# A minibinder on the helices and strands of an ArsR/SmtB regulator

The binder covered a surface of a bacterial ArsR/SmtB family metalloregulator that ran from a helical face onto neighbouring strands and their connecting loop. The binder, 77 residues long, met it mainly through its first two helices.

Target sequence: MESKCCVNQENVDIVRDELYADHEIAEIADIFKILGDPTRMRIVAALQIRELCVGDLAALMEISQSGVSHQLRLLKQKRIVKSRREGKTMVYSLDDHHVVDIIKTTANHVRHEE

Starting binder sequence: SREARIRRRYAIAKAIDSETLKTYPENAPKEIGQLSFELWYAIDYYQEGIEEDDDAAFDRVVSLYQAYLDALAEYYQ

A model of the two together, with the target as the first chain:
Amino acid sequence: MESKCCVNQENVDIVRDELYADHEIAEIADIFKILGDPTRMRIVAALQIRELCVGDLAALMEISQSGVSHQLRLLKQKRIVKSRREGKTMVYSLDDHHVVDIIKTTANHVRHEE
Amino acid sequence: SREARIRRRYAIAKAIDSETLKTYPENAPKEIGQLSFELWYAIDYYQEGIEEDDDAAFDRVVSLYQAYLDALAEYYQ
């Protein structure tokens, strides 16, 4: 069944051995799917600048606190954001510097910068 | 023991968090949106202060979850 004109089995074998595991591919794709929403991306970009509470984000985004809260929960589930107590207030920030690096690299690409 | 209770309560709060997100309806009505906001805020507050072993904070999480579930059941009638 192998076609020597269309398939180079050595290339396929090398790539198969070096690919991410299936579950890793799924997890990576999920991160990009979560980040692929403009509302969520605006929240992440804002938190890259400063940690903020739900009220600050709602004011910035011009949406309800419950709407922001839902977006933050999606992001927190994927460990893109984290929370901490500041007195009686909860503040949110980016959880992982790798996600920060991905966003910075993507922003540089969009701006045609390095 | 105190350590075992704290671990159990943390896990309960985490399970409530996951279930609330899983069951959150698309285009949630205002009541469900407000309850989920208060609930997720209470979960974060409780878990970030886990070392305080704050009974009232934990009870608030459980109480808000019950209110959320009641509202969700009403929504799906």
């Amino acid at each position: 069944m192998e076609s020597k004109c269309c398939v180079n089995q050595e290339n396929v074998d090398i790539v198969r051995d070096e690919l991410y595991a299936d579950h890793e591919i799924a997890e990576i794709a999920d991160i990009f799917k979560i980040l692929g929403d403009p509302t969520r991306m605006r929240i992440v970009a804002a938190l890259q600048i400063r940690e903020l509470c739900v009220g600050d984000l709602a004011a910035l985004m011009e949406i309800s606190q419950s709407g922001v809260s839902h977006q933050l929960r999606l992001l927190k589930q994927k460990r893109i954001v984290k929370s901490r107590r500041e007195g009686k207030t909860m503040v949110y920030s980016l959880d992982d510097h790798h996600v920060v690096d991905i966003i910075k690299t993507t922003a540089n690409h969009v701006r045609h910068e390095e | 023991s105190r350590e075992a209770r704290i671990r159990r309560r943390y896990a309960i709060a985490k399970a409530i968090d996951s279930e609330t997100l899983k069951t959150y309806p698309e285009n949630a009505p205002k009541e469900i949106g407000q309850l989920s906001f208060e609930l997720w805020y209470a979960i974060d507050y409780y878990q970030e202060g886990i070392e305080e072993d704050d009974d009232a904070a934990f009870d608030r999480v459980v109480s808000l979850y019950q209110a959320y579930l009641d509202a969700l059941a009403e929504y799906y009638q």

The target's helices presented Val54, Gln65, Ser66, Ser69, His70, Arg73, Leu74, Lys76 and Gln77. Its strands supplied Ser83, Arg84, Arg85, Thr89, Met90 and Tyr92, and the loop added Gly87 and Lys88.

All structures and outcomes here were computed by modelling, with nothing measured in an assay. Each design carried one mutation in the binder and was compared with the current lead, initially the starting sequence.

## Helix 2 against the target's strands

The first design carried Y45L. Binder Tyr45 had rested against target Arg85 and Met90, with a backbone-mediated hydrogen bond to Arg85. The mutation was predicted to weaken binding greatly and was dropped. The complex could no longer be modelled with confidence, so the new contacts were unknown. Leucine may have lacked the reach and flat face needed to cover those long target side chains.

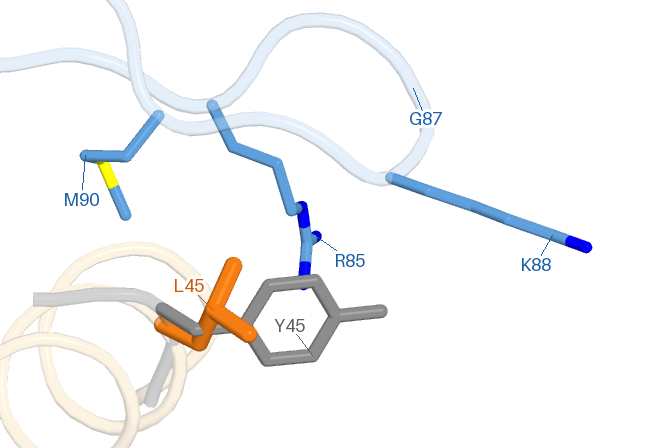
Y45L near target Arg85, Lys88 and Met90, with the old side chain in gray, the new one in orange and target residues in blue. Dashes in these pictures mark polar contacts in a single prediction; the text counts only contacts that most of the models share.

Y41E replaced a tyrosine that touched target Thr89 and Met90 and hydrogen-bonded to the backbone of Lys88 and Met90. This design was expected to be a stronger binder and became the current lead. Glu41 kept the Met90 contact and formed a hydrogen bond to target Tyr92, while binder Asp44 gained one to Ser83. A few contacts with the target's helices were lost, but the new polar network, and perhaps an added negative charge near a basic surface, apparently outweighed them.

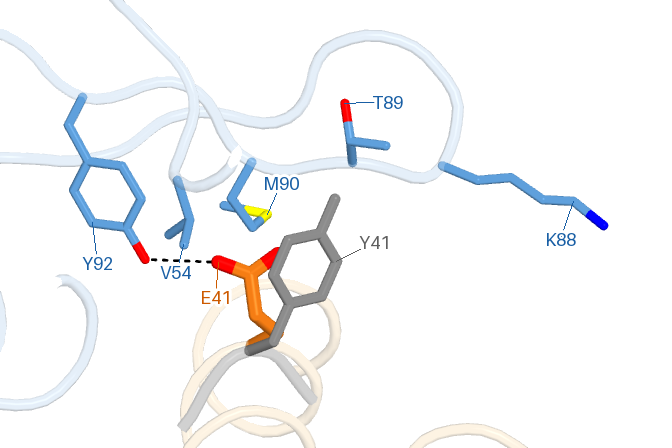
Y41E beside target Lys88, Thr89, Met90 and Tyr92.

## Around target Arg73

Binder Trp40 lay across target Ser69, His70 and Arg73 before the W40L mutation. The prediction was for much weaker binding. Leu40 still met His70 and Arg73, with a backbone hydrogen bond to the latter, but missed Ser69. Binder Leu21 also left target Leu74 and Gln77 for His70. The broad indole ring probably both covered this face and held its neighbours in position.

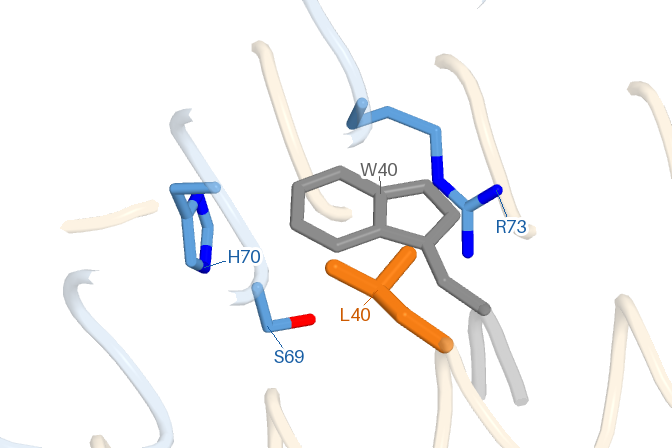
W40L facing target Ser69, His70 and Arg73.

D17N changed the helix 1 aspartate that formed a salt bridge with target Arg73. It was predicted to weaken binding, so Asp17 stayed. Asn17 made a neutral hydrogen bond to the same arginine. Since the two side chains are nearly the same shape, the missing charge was the likeliest cause.

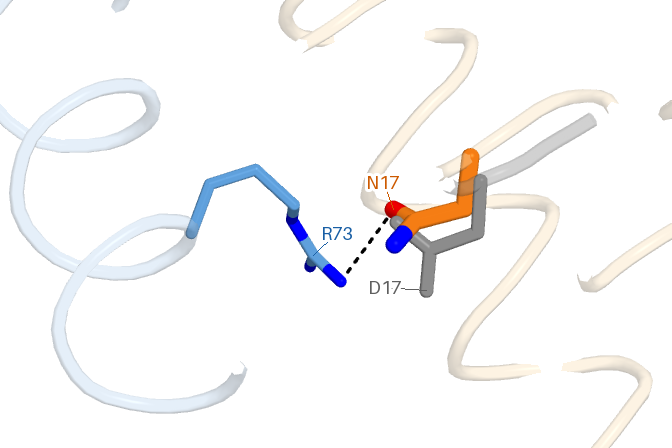
D17N next to target Arg73.

## The edge at target Arg85

Farther along helix 2, binder Glu52 formed a salt bridge with target Arg85, and E52D shortened it by one carbon. A weaker binder was expected from this design. Asp52 only grazed the arginine, suggesting that the charge helped only if the side chain could carry it far enough.

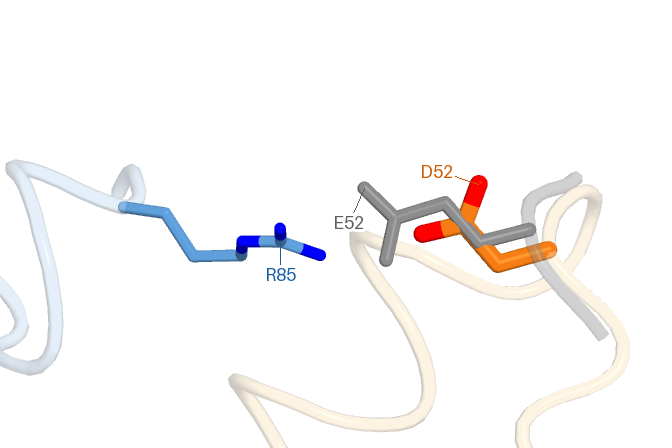
E52D near target Arg85.

E52R put a positive charge in place of the same bridging glutamate. This too was predicted to weaken binding. Arg52 found no lasting partner, and elsewhere binder Glu41 and Asp44 lost their hydrogen bonds to target Tyr92 and Ser83. Together, the two designs pointed to a need for both length and negative charge.

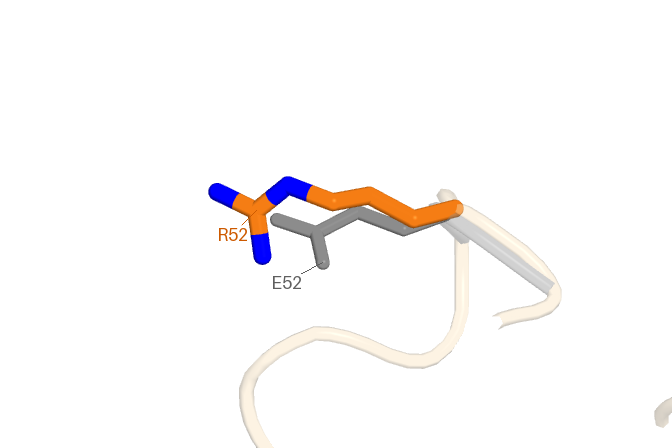
E52R, with the old binder overlaid on the new pose and no target residue near enough to be drawn.

## Helix 1 beside target Leu74

Binder Leu21 nestled against target Arg73, Leu74 and Gln77. With L21V, predicted binding weakened. Val21 retained Arg73 and Gln77 but fell short of Leu74, the one fully nonpolar partner of the three, which probably accounted for the decline.

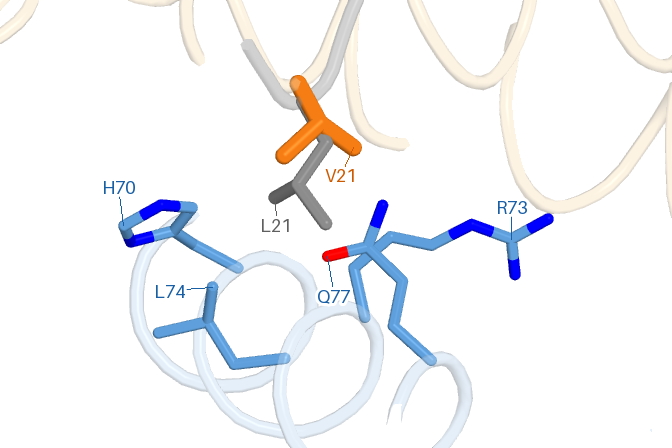
L21V among target His70, Arg73, Leu74 and Gln77.

L21Q placed a polar amide at that same three-residue patch. The design was expected to be a far weaker binder. Gln21 touched only Arg73. Glutamine is long enough to stand in for leucine, so the poor match between its polar tip and a hydrophobic spot seemed the better explanation.

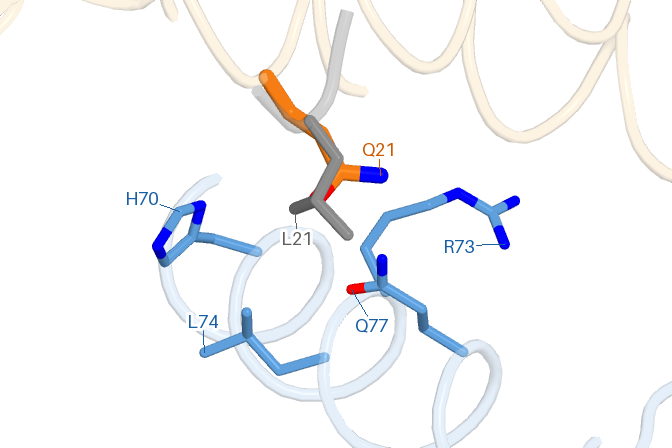
L21Q opposite target Arg73, Leu74 and Gln77.

L21F exchanged the leucine for a larger, aromatic group at the same site. It was predicted to weaken binding, and Leu21 was retained. Phe21 kept all three partners and added target His70, so its own contacts did not explain the result. The ring may have fitted awkwardly, as binder Asp44 lost its bond to target Ser83 and binder Glu48 shifted off Arg85.

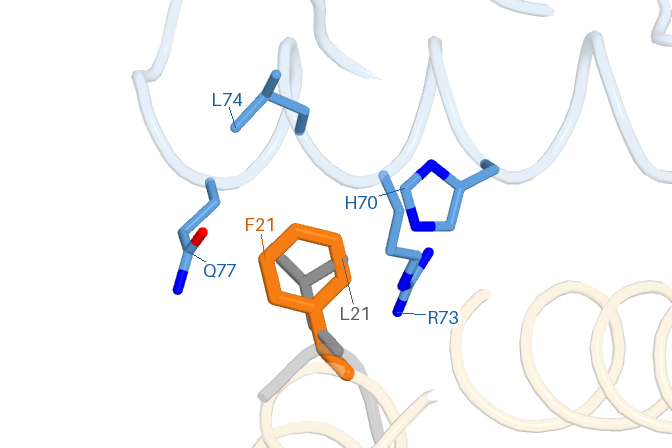
L21F with target His70, Arg73, Leu74 and Gln77.

## The middle of helix 2

In the current lead, binder Glu41 touched target Met90 and hydrogen-bonded to Tyr92. The next design, E41V, brought a large drop in predicted binding strength. Val41 scarcely reached Met90, and the backbone hydrogen bond between binder Tyr45 and target Arg85 disappeared. Both tyrosine and glutamate had offered reach and a hydrogen-bonding tip at position 41, and valine probably suffered for having neither.

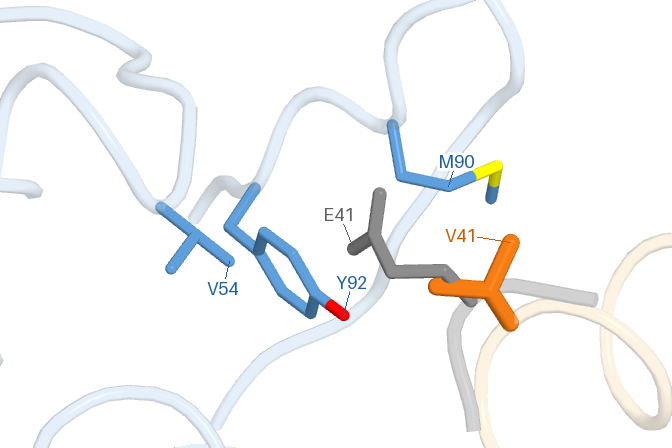
E41V near target Val54, Met90 and Tyr92.

D44Y replaced a binder aspartate that formed salt bridges with target Arg73 and Lys76, hydrogen-bonded to Ser83 and Tyr92, and touched Met90. The design was expected to bind far more weakly. No reliable binding geometry emerged. A bulky neutral ring could hardly reproduce the network around a small carboxylate, and it may also have crowded the space between the target's helix and strands.

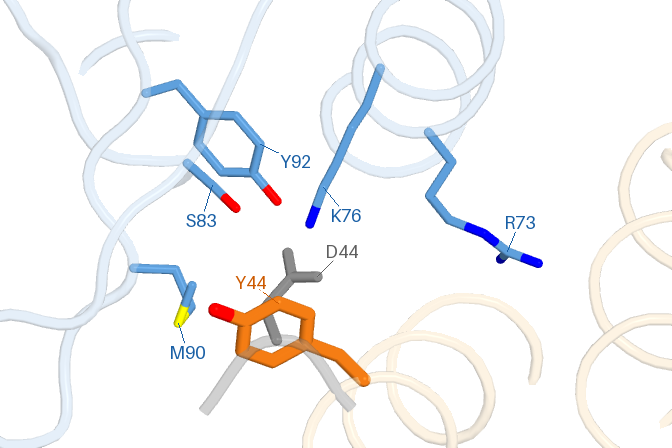
D44Y amid target Arg73, Lys76, Ser83, Met90 and Tyr92.

Binder Ile43 only brushed target Arg73, and I43E put an acid in its place. The mutation was predicted to weaken binding sharply. Glu43 made no persistent contact with the target, while binder Leu21 lost its hold on Leu74 and Gln77. The effect looked indirect: the isoleucine may have supported the binder's own helices, keeping Leu21 in place.

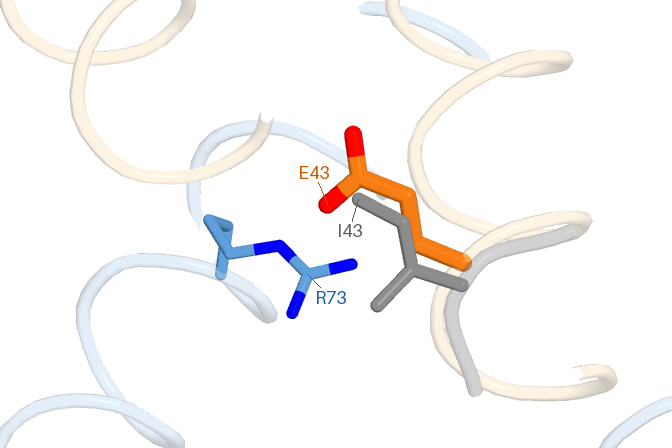
I43E near target Arg73.

Y45W enlarged the binder ring that lay on target Arg85 and Met90. It was predicted to strengthen binding, and this design, which also held Glu41, became the current lead. Trp45 preserved both contacts and the backbone hydrogen bond to Arg85, and it extended to Lys88 in the target's loop. Considered alongside Y45L, this suggested that a wide aromatic face suited the long aliphatic stretches of arginine, lysine and methionine.

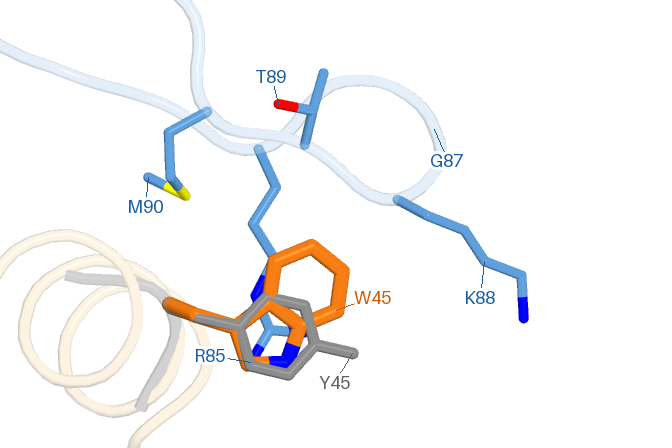
Y45W against target Arg85, Lys88 and Met90.

## Across the target's helices and strands

L21F was then tried in the Trp45 background, where binder Leu21 still touched target Arg73, Leu74 and Gln77. Once again, the design was expected to be a weaker binder. Phe21 added His70 as before, this time without contact changes elsewhere. The earlier shifts were therefore unlikely to be the whole explanation, and the ring itself may have been a poorer fit than leucine.

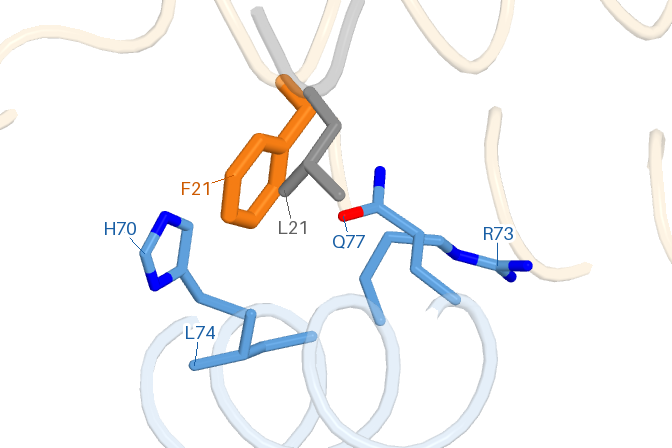
L21F in the Trp45 background, beside target His70, Arg73, Leu74 and Gln77.

Binder Glu48 lay along target Arg84 and Arg85, and E48F made it aromatic. Predicted binding fell steeply. Phe48 touched both arginines and gained Met90, so lost contacts were not the reason. The glutamate may have offered favorable electrostatics beside the arginines even without a defined salt bridge.

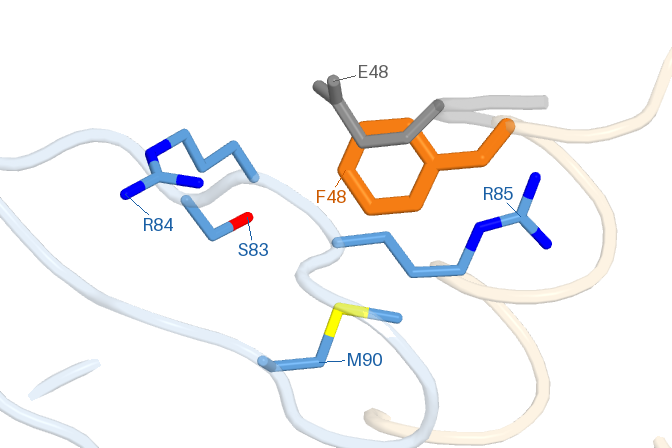
E48F alongside target Ser83, Arg84, Arg85 and Met90.

W40M substituted a flexible chain for the binder tryptophan spanning target Ser69, His70 and Arg73. The result was expected to be a much weaker binder. Met40 held Ser69 and Arg73 but gave up His70. Leucine and methionine had each missed a different part of the patch, which supported the idea that it needed the breadth of tryptophan.

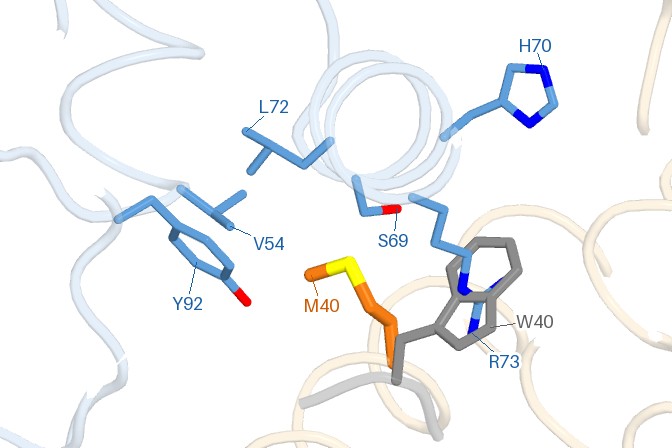
W40M opposite target Ser69, His70 and Arg73.

E48A cut the binder glutamate beside target Arg84 and Arg85 back to a methyl group. This was predicted to weaken binding, though less severely than E48F. Ala48 touched Arg85 alone. Both mutations removed a negative charge, a plausible shared cost, and phenylalanine may have paid an extra penalty for its bulk.

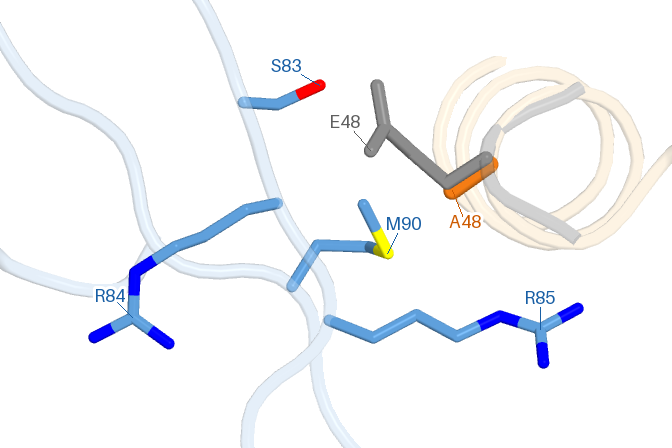
E48A near target Arg84 and Arg85.

Binder Phe37 covered target Val54, Gln65 and Ser69 before F37D. The mutation was predicted to weaken binding substantially. Asp37 hydrogen-bonded to Ser69 and touched Ser66 but abandoned Val54 and Gln65, and the bonds from binder Glu41 to Tyr92 and Asp44 to Ser83 were lost. One polar contact apparently could not replace nonpolar cover on this uncharged patch.

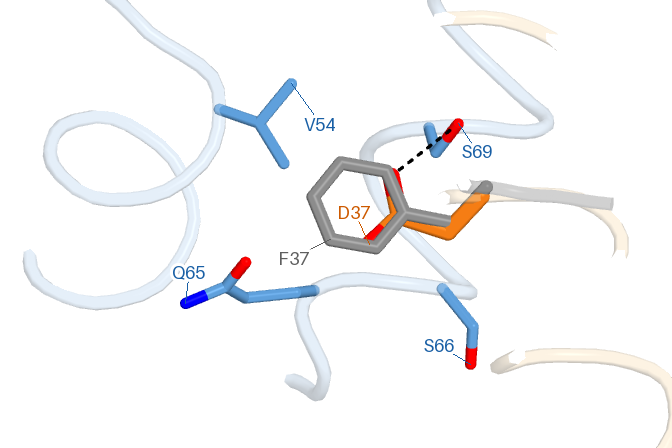
F37D among target Val54, Gln65, Ser66 and Ser69.

## What this target wants from a binder

The best design combined Y41E and Y45W. It was expected to be a far stronger binder than the starting sequence, and its interface was modelled with confidence.

Final binder sequence: SREARIRRRYAIAKAIDSETLKTYPENAPKEIGQLSFELWEAIDWYQEGIEEDDDAAFDRVVSLYQAYLDALAEYYQ

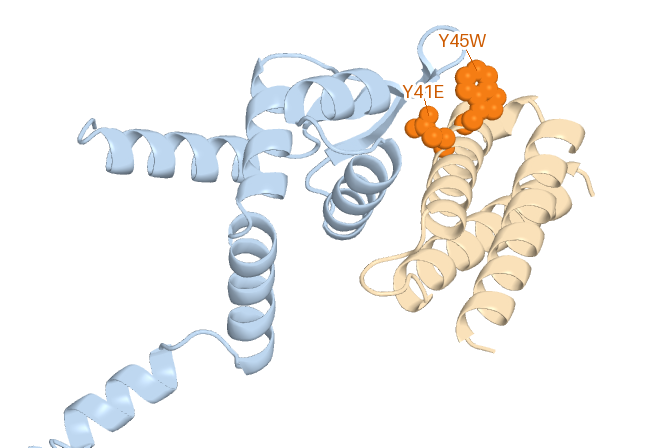
The final complex, with the target in pale blue, the binder in pale orange and the changed side chains, Glu41 and Trp45, as orange spheres.

The predictions favored acids placed precisely against this basic surface. Binder Asp44 sat at the centre, linking target Arg73, Lys76, Ser83 and Tyr92. Binder Asp17 paired with Arg73, Glu41 bonded to Tyr92, Glu48 lay beside Arg84 and Arg85, and Glu52 had the length to form a salt bridge with Arg85.

They also favored broad aromatic side chains at three binder positions: Phe37 over target Val54, Gln65 and Ser69, Trp40 across Ser69, His70 and Arg73, and Trp45 on Arg85, Lys88 and Met90. Position 21 did best with leucine, a nonpolar side chain that reached target Leu74 without excess bulk. Binder Tyr24 touched target His70 but was never varied.

The changes to avoid, by these predictions, were replacing the rings with aliphatic or polar groups and neutralizing, shortening or reversing the acids. Extra acid was no general remedy, since it fared badly at positions 37 and 43, the latter despite isoleucine's minimal contact with the target. Nor was touching more of the target enough: phenylalanine at 21 or 48 added contacts yet weakened predicted binding.